# Nanobody variants against a cupin type-2 domain-containing protein

Target, a cupin type-2 domain-containing protein: MAVIKAADAPRFELPGIEFTGLAAPSRGSGGLCTWRISVAPGVDSAPHTLDEDEVFMVTAGALRVTPDGEELSAGDAVVVLAGDPIAVRNAGSEPATAYIAIRAGFTPKMADGTAVDTPPWAR

Starting nanobody, numbered sequentially rather than by an antibody scheme: QLQLVESGGGLVQAGGSMRLSCAASGTIYLYGMGWHRQAPGKQRELVAKIVNGKTNYDDSVKGRFTISRDNTKNTVYLQMNSLKVEDTAVYYCAAKLIYMKGEDYWGQGTQVTVSS

Structure prediction before any mutation:
Amino acid sequence: MAVIKAADAPRFELPGIEFTGLAAPSRGSGGLCTWRISVAPGVDSAPHTLDEDEVFMVTAGALRVTPDGEELSAGDAVVVLAGDPIAVRNAGSEPATAYIAIRAGFTPKMADGTAVDTPPWAR
Amino acid sequence: QLQLVESGGGLVQAGGSMRLSCAASGTIYLYGMGWHRQAPGKQRELVAKIVNGKTNYDDSVKGRFTISRDNTKNTVYLQMNSLKVEDTAVYYCAAKLIYMKGEDYWGQGTQVTVSS
Repeated sequence: MAVIKAADAPRFELPGIEFTGLAAPSRGSGGLCTWRISVAPGVDSAPHTLDEDEVFMVTAGALRVTPDGEELSAGDAVVVLAGDPIAVRNAGSEPATAYIAIRAGFTPKMADGTAVDTPPWAR
Repeated sequence: QLQLVESGGGLVQAGGSMRLSCAASGTIYLYGMGWHRQAPGKQRELVAKIVNGKTNYDDSVKGRFTISRDNTKNTVYLQMNSLKVEDTAVYYCAAKLIYMKGEDYWGQGTQVTVSS
């Protein structure tokens, strides 16, 4: 059993997005990665794909997670299938938060074809 | 806005070694970092890049150049060994945010001159 306390969880940042690393291989989870994001108003990330299905679970605010997807509210969840584009957008005026779950060991690919290693929050 | 400043360039004899540094004004952890060069009369060309620990090199420098990064110092390095006169160029550091839209960030460049 591995407990990840929020106060001890590692934090990572992109412009306008905070990540809190939860379950991951380096934190005792061999099969699943989870993390929390907080997305500032006006964020509109570049599209990328993953080689595993990714679940977003929105807990506050409003968030769109695919280029053509519907906007999600608190309590909503979406599965973005492997190979389908992810692009996070907060078009609202308040921060949006979500939890993410995905199989460990996943590999992102950027729109220009660049393969990247598993993000630091999921290692 | 991320700012990049290159240093470490100068004059070096063919066969010699030199290390370039690129100091960033902020956290580089989630950026793809790279070095480009531009010789007189030529287009700027990618030399090396490092994205989340994965490196890629132009064929002309493989085995001679090594890109690395120190995320705690927000600095990217280019170790250049076995230098040749054709490596003479202005070397530019570049950063691309991995998951966000926007233009690449570029440094002002540092001159490397390899004499025979």

All structures and effects on binding described here come from computational predictions of the interface, not from measurements.

## Trial 1: N52S

Binder Asn52 lies in CDR2, and its contacts are unknown because the starting design cannot be placed reliably on the target. With serine, predicted binding is greatly improved, and this variant becomes the reference. Ser52 rests against target loop residues Val116 and Asp117, where a hydroxyl may fit more easily than an amide.

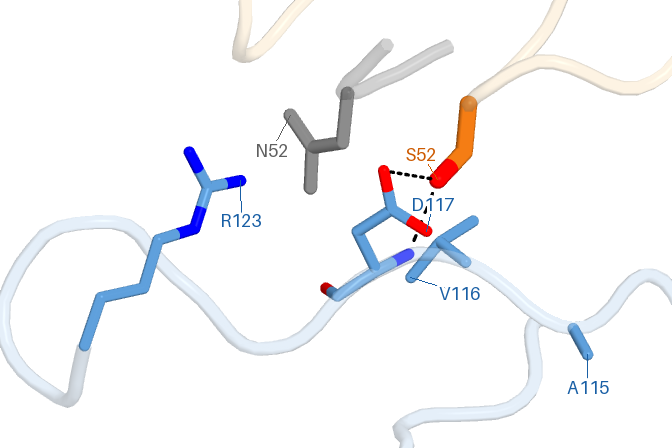
N52S, with the old side chain in gray, the new one in orange, and target Ala115, Val116, Asp117 and Arg123 in blue. Only one of the repeated predictions is pictured each time, with dashes for its possible hydrogen bonds; the text counts only contacts that most of the models share.

## Trial 2: K101T

In CDR3, binder Lys101 lies along target Asp44, Ser45 and Ala46, forming a salt bridge with Asp44. The threonine variant underperforms in silico and is dropped. Thr101 reaches only Ala46, and binder Leu97 and Met100 lose target Leu14 and Pro15, respectively. Lysine's length and charge probably both suit this loop.

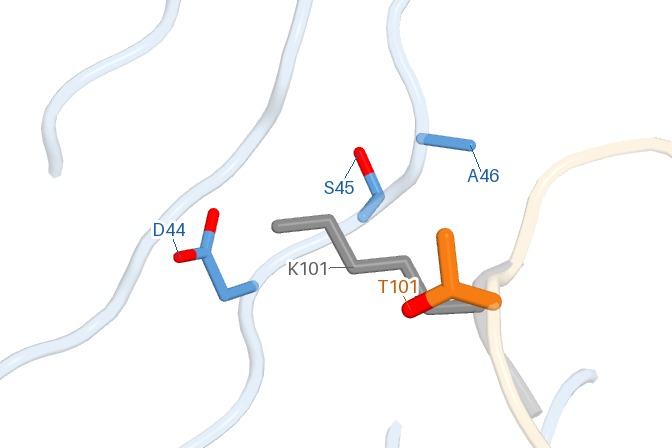
K101T beside target Asp44, Ser45 and Ala46.

## Trial 3: S52T

Threonine replaces binder Ser52, which touches target Val116 and Asp117. Predicted binding is essentially unchanged, so serine stays. Thr52 contacts only Asp117, and its similar hydroxyl chemistry may make it an adequate substitute.

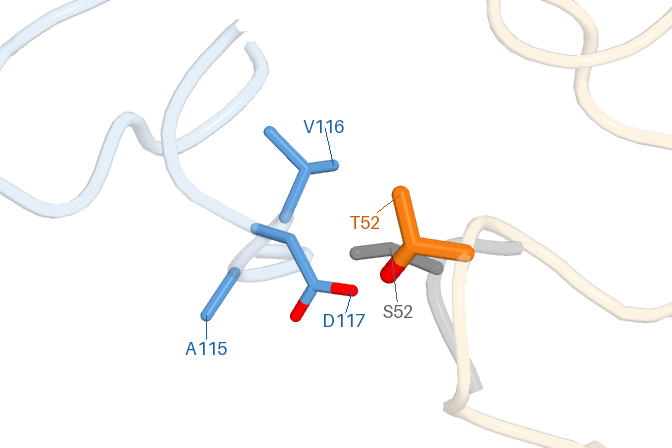
S52T with target Ala115, Val116 and Asp117.

## Trial 4: K54S

Binder Lys54, in CDR2, only grazes target Ala115. The modelled interaction gets stronger with serine, which is carried forward. Ser54 hydrogen-bonds to the Ala115 backbone, suggesting that a short polar group suits this spot better than a long, flexible one. Binder Tyr29 meanwhile loses contact with target Phe12.

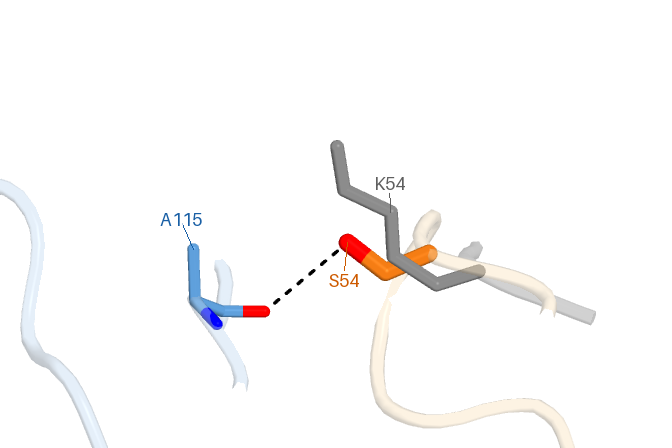
K54S next to target Ala115.

## Trial 5: S52Y, S54A and Y99F

In the reference, binder Ser52 and Ser54 hydrogen-bond to the target backbone at Asp117 and Ala115. CDR3's Tyr99 sits among target Leu14, His48, Pro108, Met110 and Trp121, with a backbone-to-backbone hydrogen bond to Ala46. Together, the mutations leave predicted binding about the same and are not kept.

Both serine hydrogen bonds disappear, but Tyr52 extends to target Pro119 and Pro120, Ala54 meets Val116 and Asp117, and Phe99 retains tyrosine's partners. New packing may offset the lost bonds, though the individual effects cannot be separated.

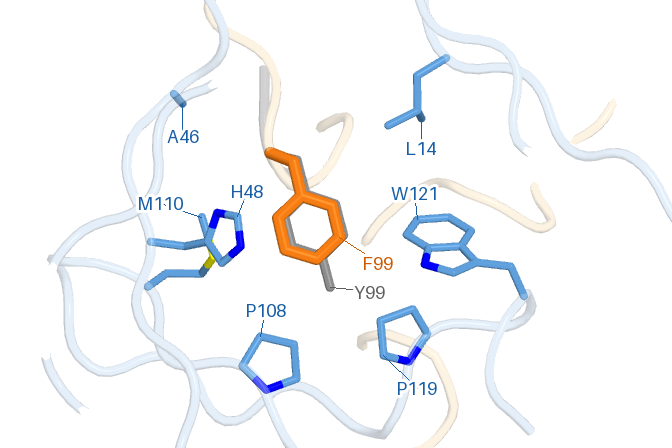
Y99F among target Leu14, His48, Pro108, Met110, Pro119 and Trp121.

## Trial 6: K49R, S52N and Y99W

Binder Lys49, in CDR2, forms a salt bridge with target Asp112, while Ser52 holds target Asp117 and Tyr99 occupies its largely hydrophobic pocket. Predicted binding is sharply reduced, and the reference stands. Arg49 has no lasting contact, Asn52 lacks the backbone hydrogen bond, and Trp99 misses target Trp121. Any of these losses could contribute.

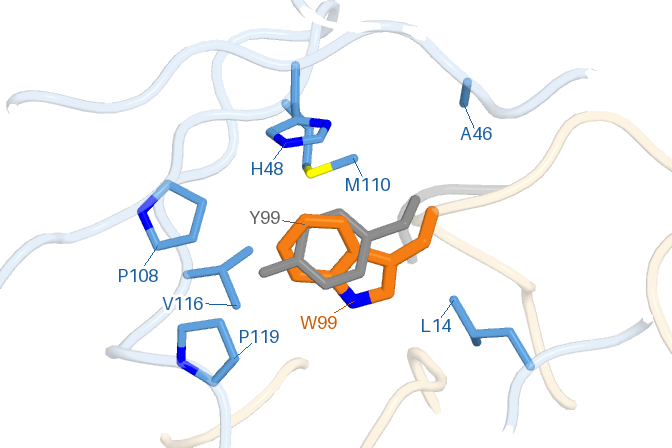
Y99W with target Leu14, Ala46, His48, Pro108 and Met110.

## Trial 7: G32V

Binder Gly32, in CDR1, makes no persistent contact with the target. The valine variant performs much like the reference in silico and is not adopted. Val32 also stays clear of the target, which probably explains the neutral result.

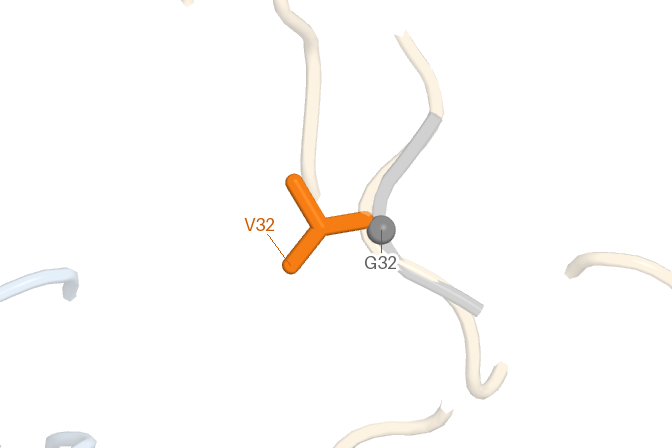
G32V, with no target residue near enough to draw.

## Trial 8: S52R, Y99W and K101L

These mutations replace binder Ser52 at target Asp117, Tyr99 in the pocket, and Lys101 at target Asp44. The combination is predicted to destabilize the complex severely and is discarded. No reliable binding arrangement emerges, so there are no contacts to interpret. Leucine cannot form lysine's salt bridge, which may be part of the cause.

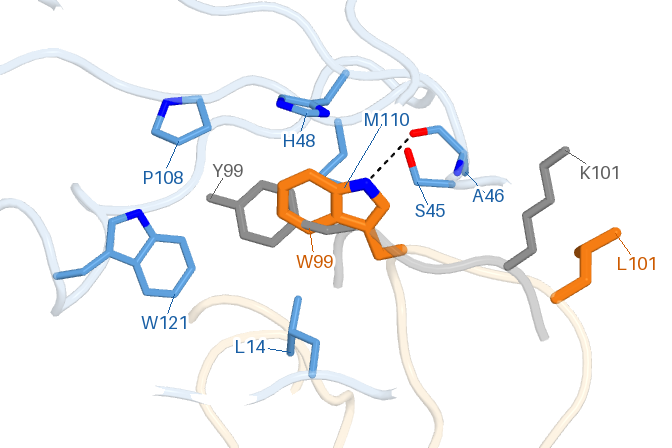
Y99W and K101L near target Leu14, Ser45, Ala46, His48 and Trp121.

## Trial 9: S52N

Binder Ser52, which touches target Val116 and bonds to the Asp117 backbone, returns to asparagine. The modelled interaction gets much weaker, so serine remains. Asn52 keeps the hydrogen bond but loses Val116, while binder Leu97 and Tyr99 lose target Leu14 and Trp121, respectively. Accommodating the amide may disturb how CDR3 sits.

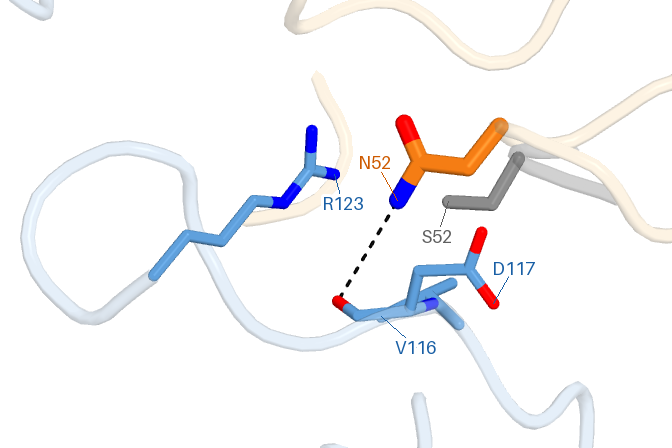
S52N beside target Val116, Asp117 and Arg123.

## Trial 10: M100L

Binder Met100, in CDR3, contacts target Leu14, Pro15, Ile17 and Ser45. Leucine underperforms by a wide margin in silico and is not kept. It no longer reaches Ile17, and binder Leu97 and Tyr99 again lose target Leu14 and Trp121. Methionine's longer, unbranched chain probably fits this hydrophobic patch in a way that leucine cannot.

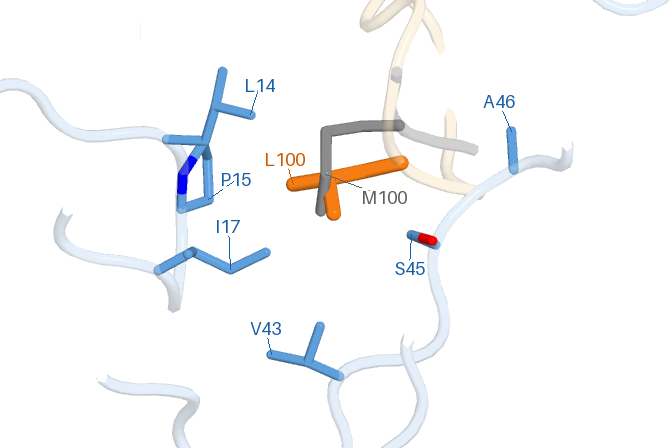
M100L with target Leu14, Pro15, Ile17 and Ser45.

## Trial 11: Y29D, M100Y and K101Q

Binder Tyr29, in CDR1, leans on target Pro120, Met100 covers the hydrophobic patch, and Lys101 pairs with target Asp44. Predicted binding falls steeply, leaving the reference in place. Asp29 has no stable partner, Tyr100 keeps only target Pro15, and Gln101 only target Ala46. The CDR3 losses are plausible causes, since single mutations at both positions also reduce predicted binding.

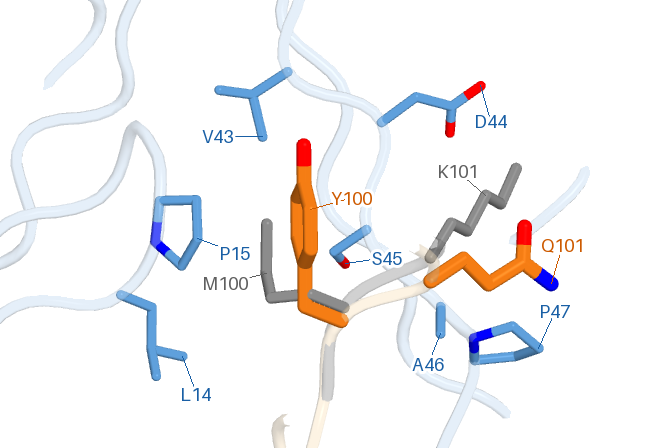
M100Y and K101Q near target Leu14, Pro15, Asp44, Ser45 and Ala46.

## Trial 12: Y99K

Lysine replaces binder Tyr99 in the pocket formed by target Leu14, His48, Pro108, Met110 and Trp121. This is predicted to destabilize the complex greatly, and tyrosine stays. The nanobody can no longer be positioned with confidence, perhaps because burying a charge among mostly nonpolar side chains is costly.

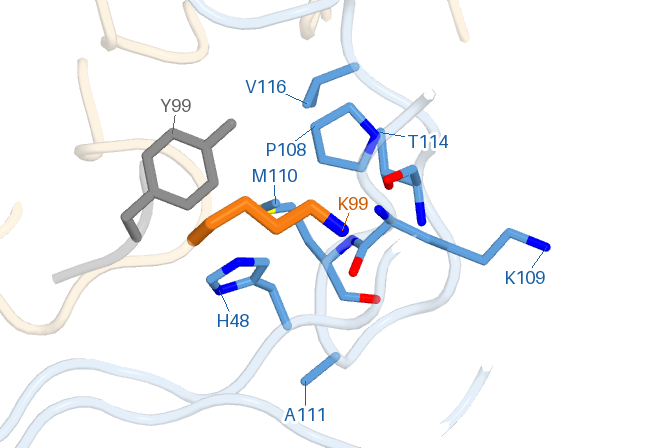
Y99K laid onto the reference pose, near target His48, Pro108, Met110 and Val116.

## Trial 13: Y99M

Methionine takes the place of binder Tyr99 in the same pocket. The modelled interaction becomes far weaker, and the mutation is dropped. Met99 keeps the backbone bond to target Ala46 but loses Leu14 and Trp121. The nanobody also shifts, breaking the salt bridge from its Lys49 to target Asp112. Hydrophobicity alone seems insufficient, and spanning the pocket may take a ring of suitable size.

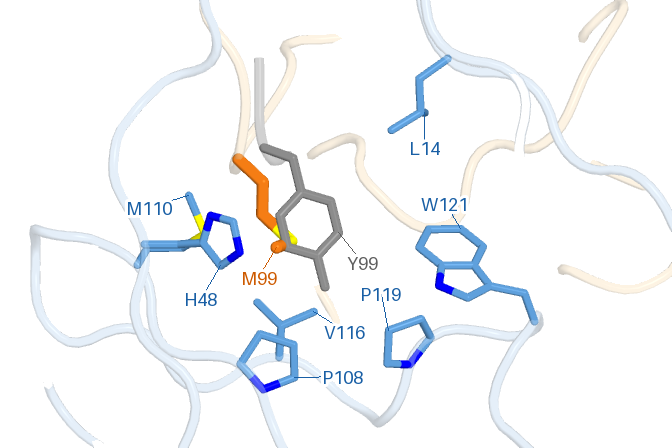
Y99M among target Leu14, His48, Pro108, Met110 and Trp121.

## Trial 14: I98V

Binder Ile98, in CDR3, makes only glancing contact with target Leu14 and Met110. Valine leaves predicted binding effectively unchanged, so isoleucine is retained. Val98 meets target Met110 and Val116, while binder Val51 loses Val116, possibly an even trade.

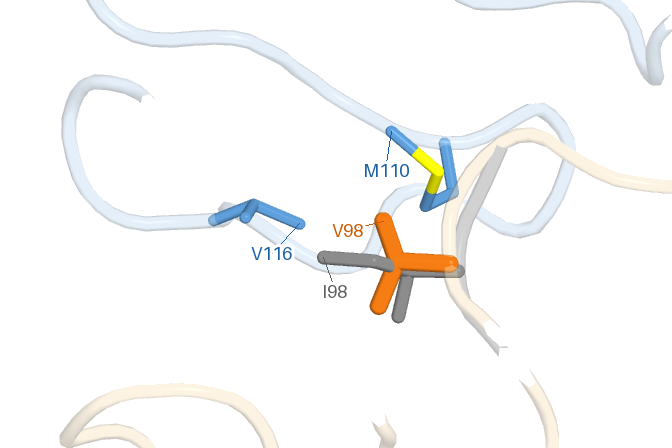
I98V beside target Met110 and Val116.

## Trial 15: V51Y

Binder Val51, in CDR2, sits against target Thr114 and Val116. With tyrosine, predicted binding is reduced, and the reference is kept. Tyr51 adds a contact with target Met110, but binder Tyr99 loses target Trp121. The larger ring may crowd the neighboring pocket.

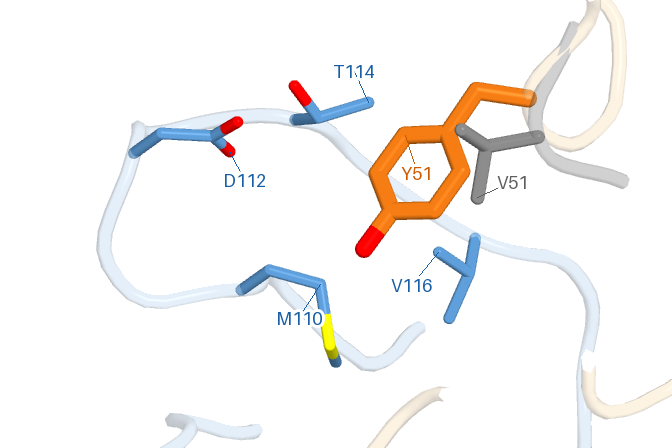
V51Y with target Met110, Asp112, Thr114 and Val116.

## Trial 16: S52H

Histidine replaces binder Ser52 against target Val116 and Asp117. The variant strongly underperforms in silico and is set aside. His52 only brushes Asp117, without the backbone hydrogen bond, and binder Lys49 loses its salt bridge to target Asp112. Geometry may matter more than size, since the larger tyrosine is tolerated within the combination in trial 5.

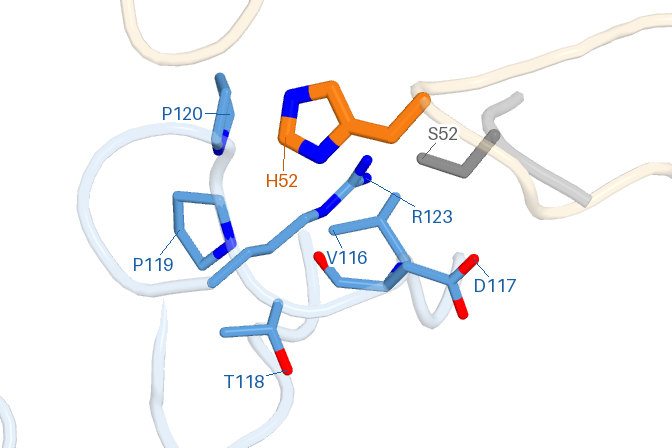
S52H near target Val116, Asp117, Pro119 and Pro120.

## Trial 17: Y29E, V51T and D104P

Binder Tyr29 touches target Pro120, Val51 touches target Thr114 and Val116, and CDR3's Asp104 has no consistent target partner. The triple variant outperforms the reference in silico and replaces it.

Glu29 keeps Pro120 and adds a salt bridge to target Arg123, which the shorter aspartate in trial 11 does not make. Thr51, similar in shape to valine, preserves its contacts and adds a hydrogen bond to the target's Ala115 backbone. Pro104 remains out of steady contact. The new polar interactions plausibly help, but no mutation is tested alone.

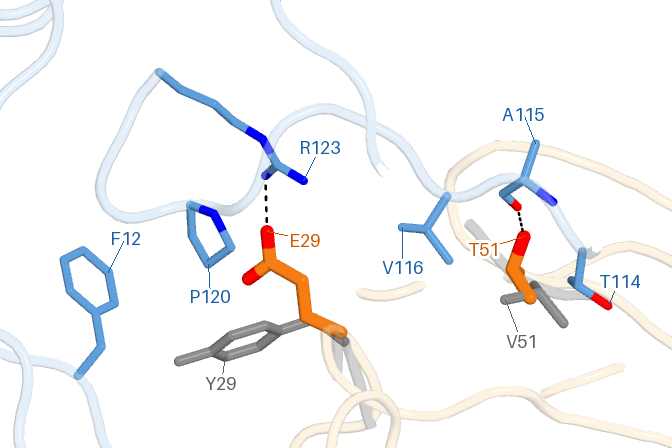
V51T and Y29E with target Thr114, Ala115, Val116, Pro120 and Arg123.

## Trial 18: T51S, Y99Q and K101H

Binder Thr51 bonds to target Ala115, Tyr99 fills the pocket, and Lys101 pairs with target Asp44. Mutating all three greatly reduces predicted binding, and none of the changes is kept. The model yields no dependable placement. Losing both the pocket ring and lysine's charge is a possible cause.

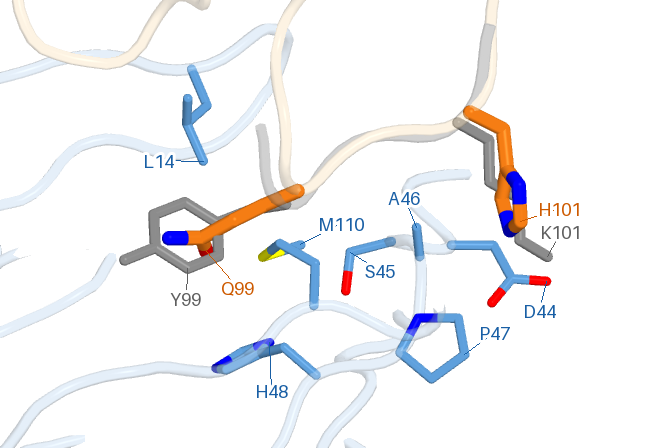
Y99Q and K101H near target Leu14, Asp44, Ala46, His48 and Met110.

## Trial 19: Y99S

Serine replaces binder Tyr99, whose pocket contacts include target Leu14, Met110 and Trp121. The modelled interaction weakens drastically, so tyrosine is retained. No trustworthy structure of the complex results, probably because serine is too small and polar to fill the pocket.

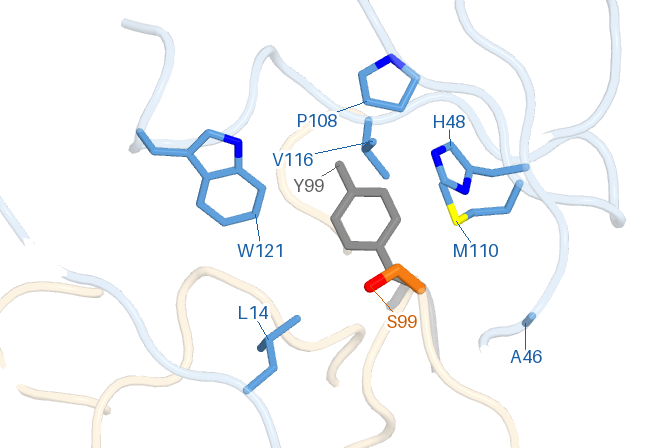
Y99S among target Leu14, His48, Pro108, Met110 and Trp121.

## The final design and what the target wants

The best design overall comes from trial 17 and carries Y29E, V51T, N52S, K54S and D104P. Its interface is modelled with confidence, and its predicted binding is greatly improved over the start.

Final nanobody: QLQLVESGGGLVQAGGSMRLSCAASGTIELYGMGWHRQAPGKQRELVAKITSGSTNYDDSVKGRFTISRDNTKNTVYLQMNSLKVEDTAVYYCAAKLIYMKGEPYWGQGTQVTVSS

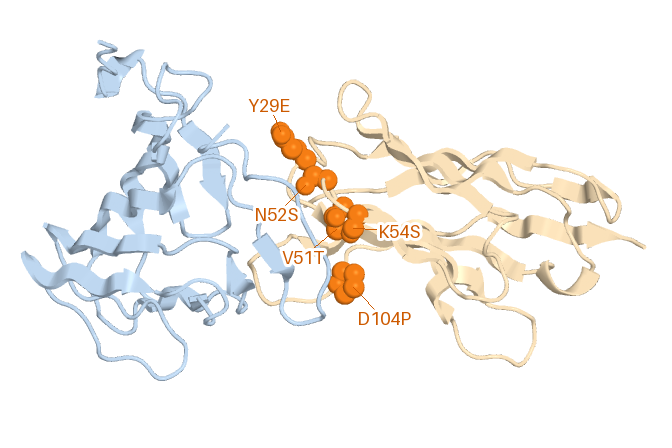
The whole final complex, with the target in pale blue, the binder in pale orange, and side chains that differ from the start as orange spheres.

In CDR3, the predictions favor Tyr99 in the target pocket of Leu14, His48, Pro108, Met110 and Trp121. Phenylalanine may also serve, though it is tested only in combination. Flexible Met100 covers target Leu14, Pro15 and Ile17, and long, positive Lys101 reaches target Asp44. Binder Leu30 and Leu97 add nonpolar contacts around target Leu14.

In CDR2, the predictions favor short hydroxyl side chains: Thr51, Ser52 and Ser54 hydrogen-bond to the target backbone at Ala115 and Asp117. Complementary charges complete the interface, with binder Lys49 facing target Asp112 and binder Glu29 facing target Arg123.

The predictions argue against lysine, methionine or serine at binder position 99, leucine at 100, threonine at 101, asparagine or histidine at 52, and tyrosine at 51. Tryptophan at 99 appears only in strongly underperforming combinations, so its own effect is uncertain. Valine at 32 or 98 and threonine at 52 make little predicted difference.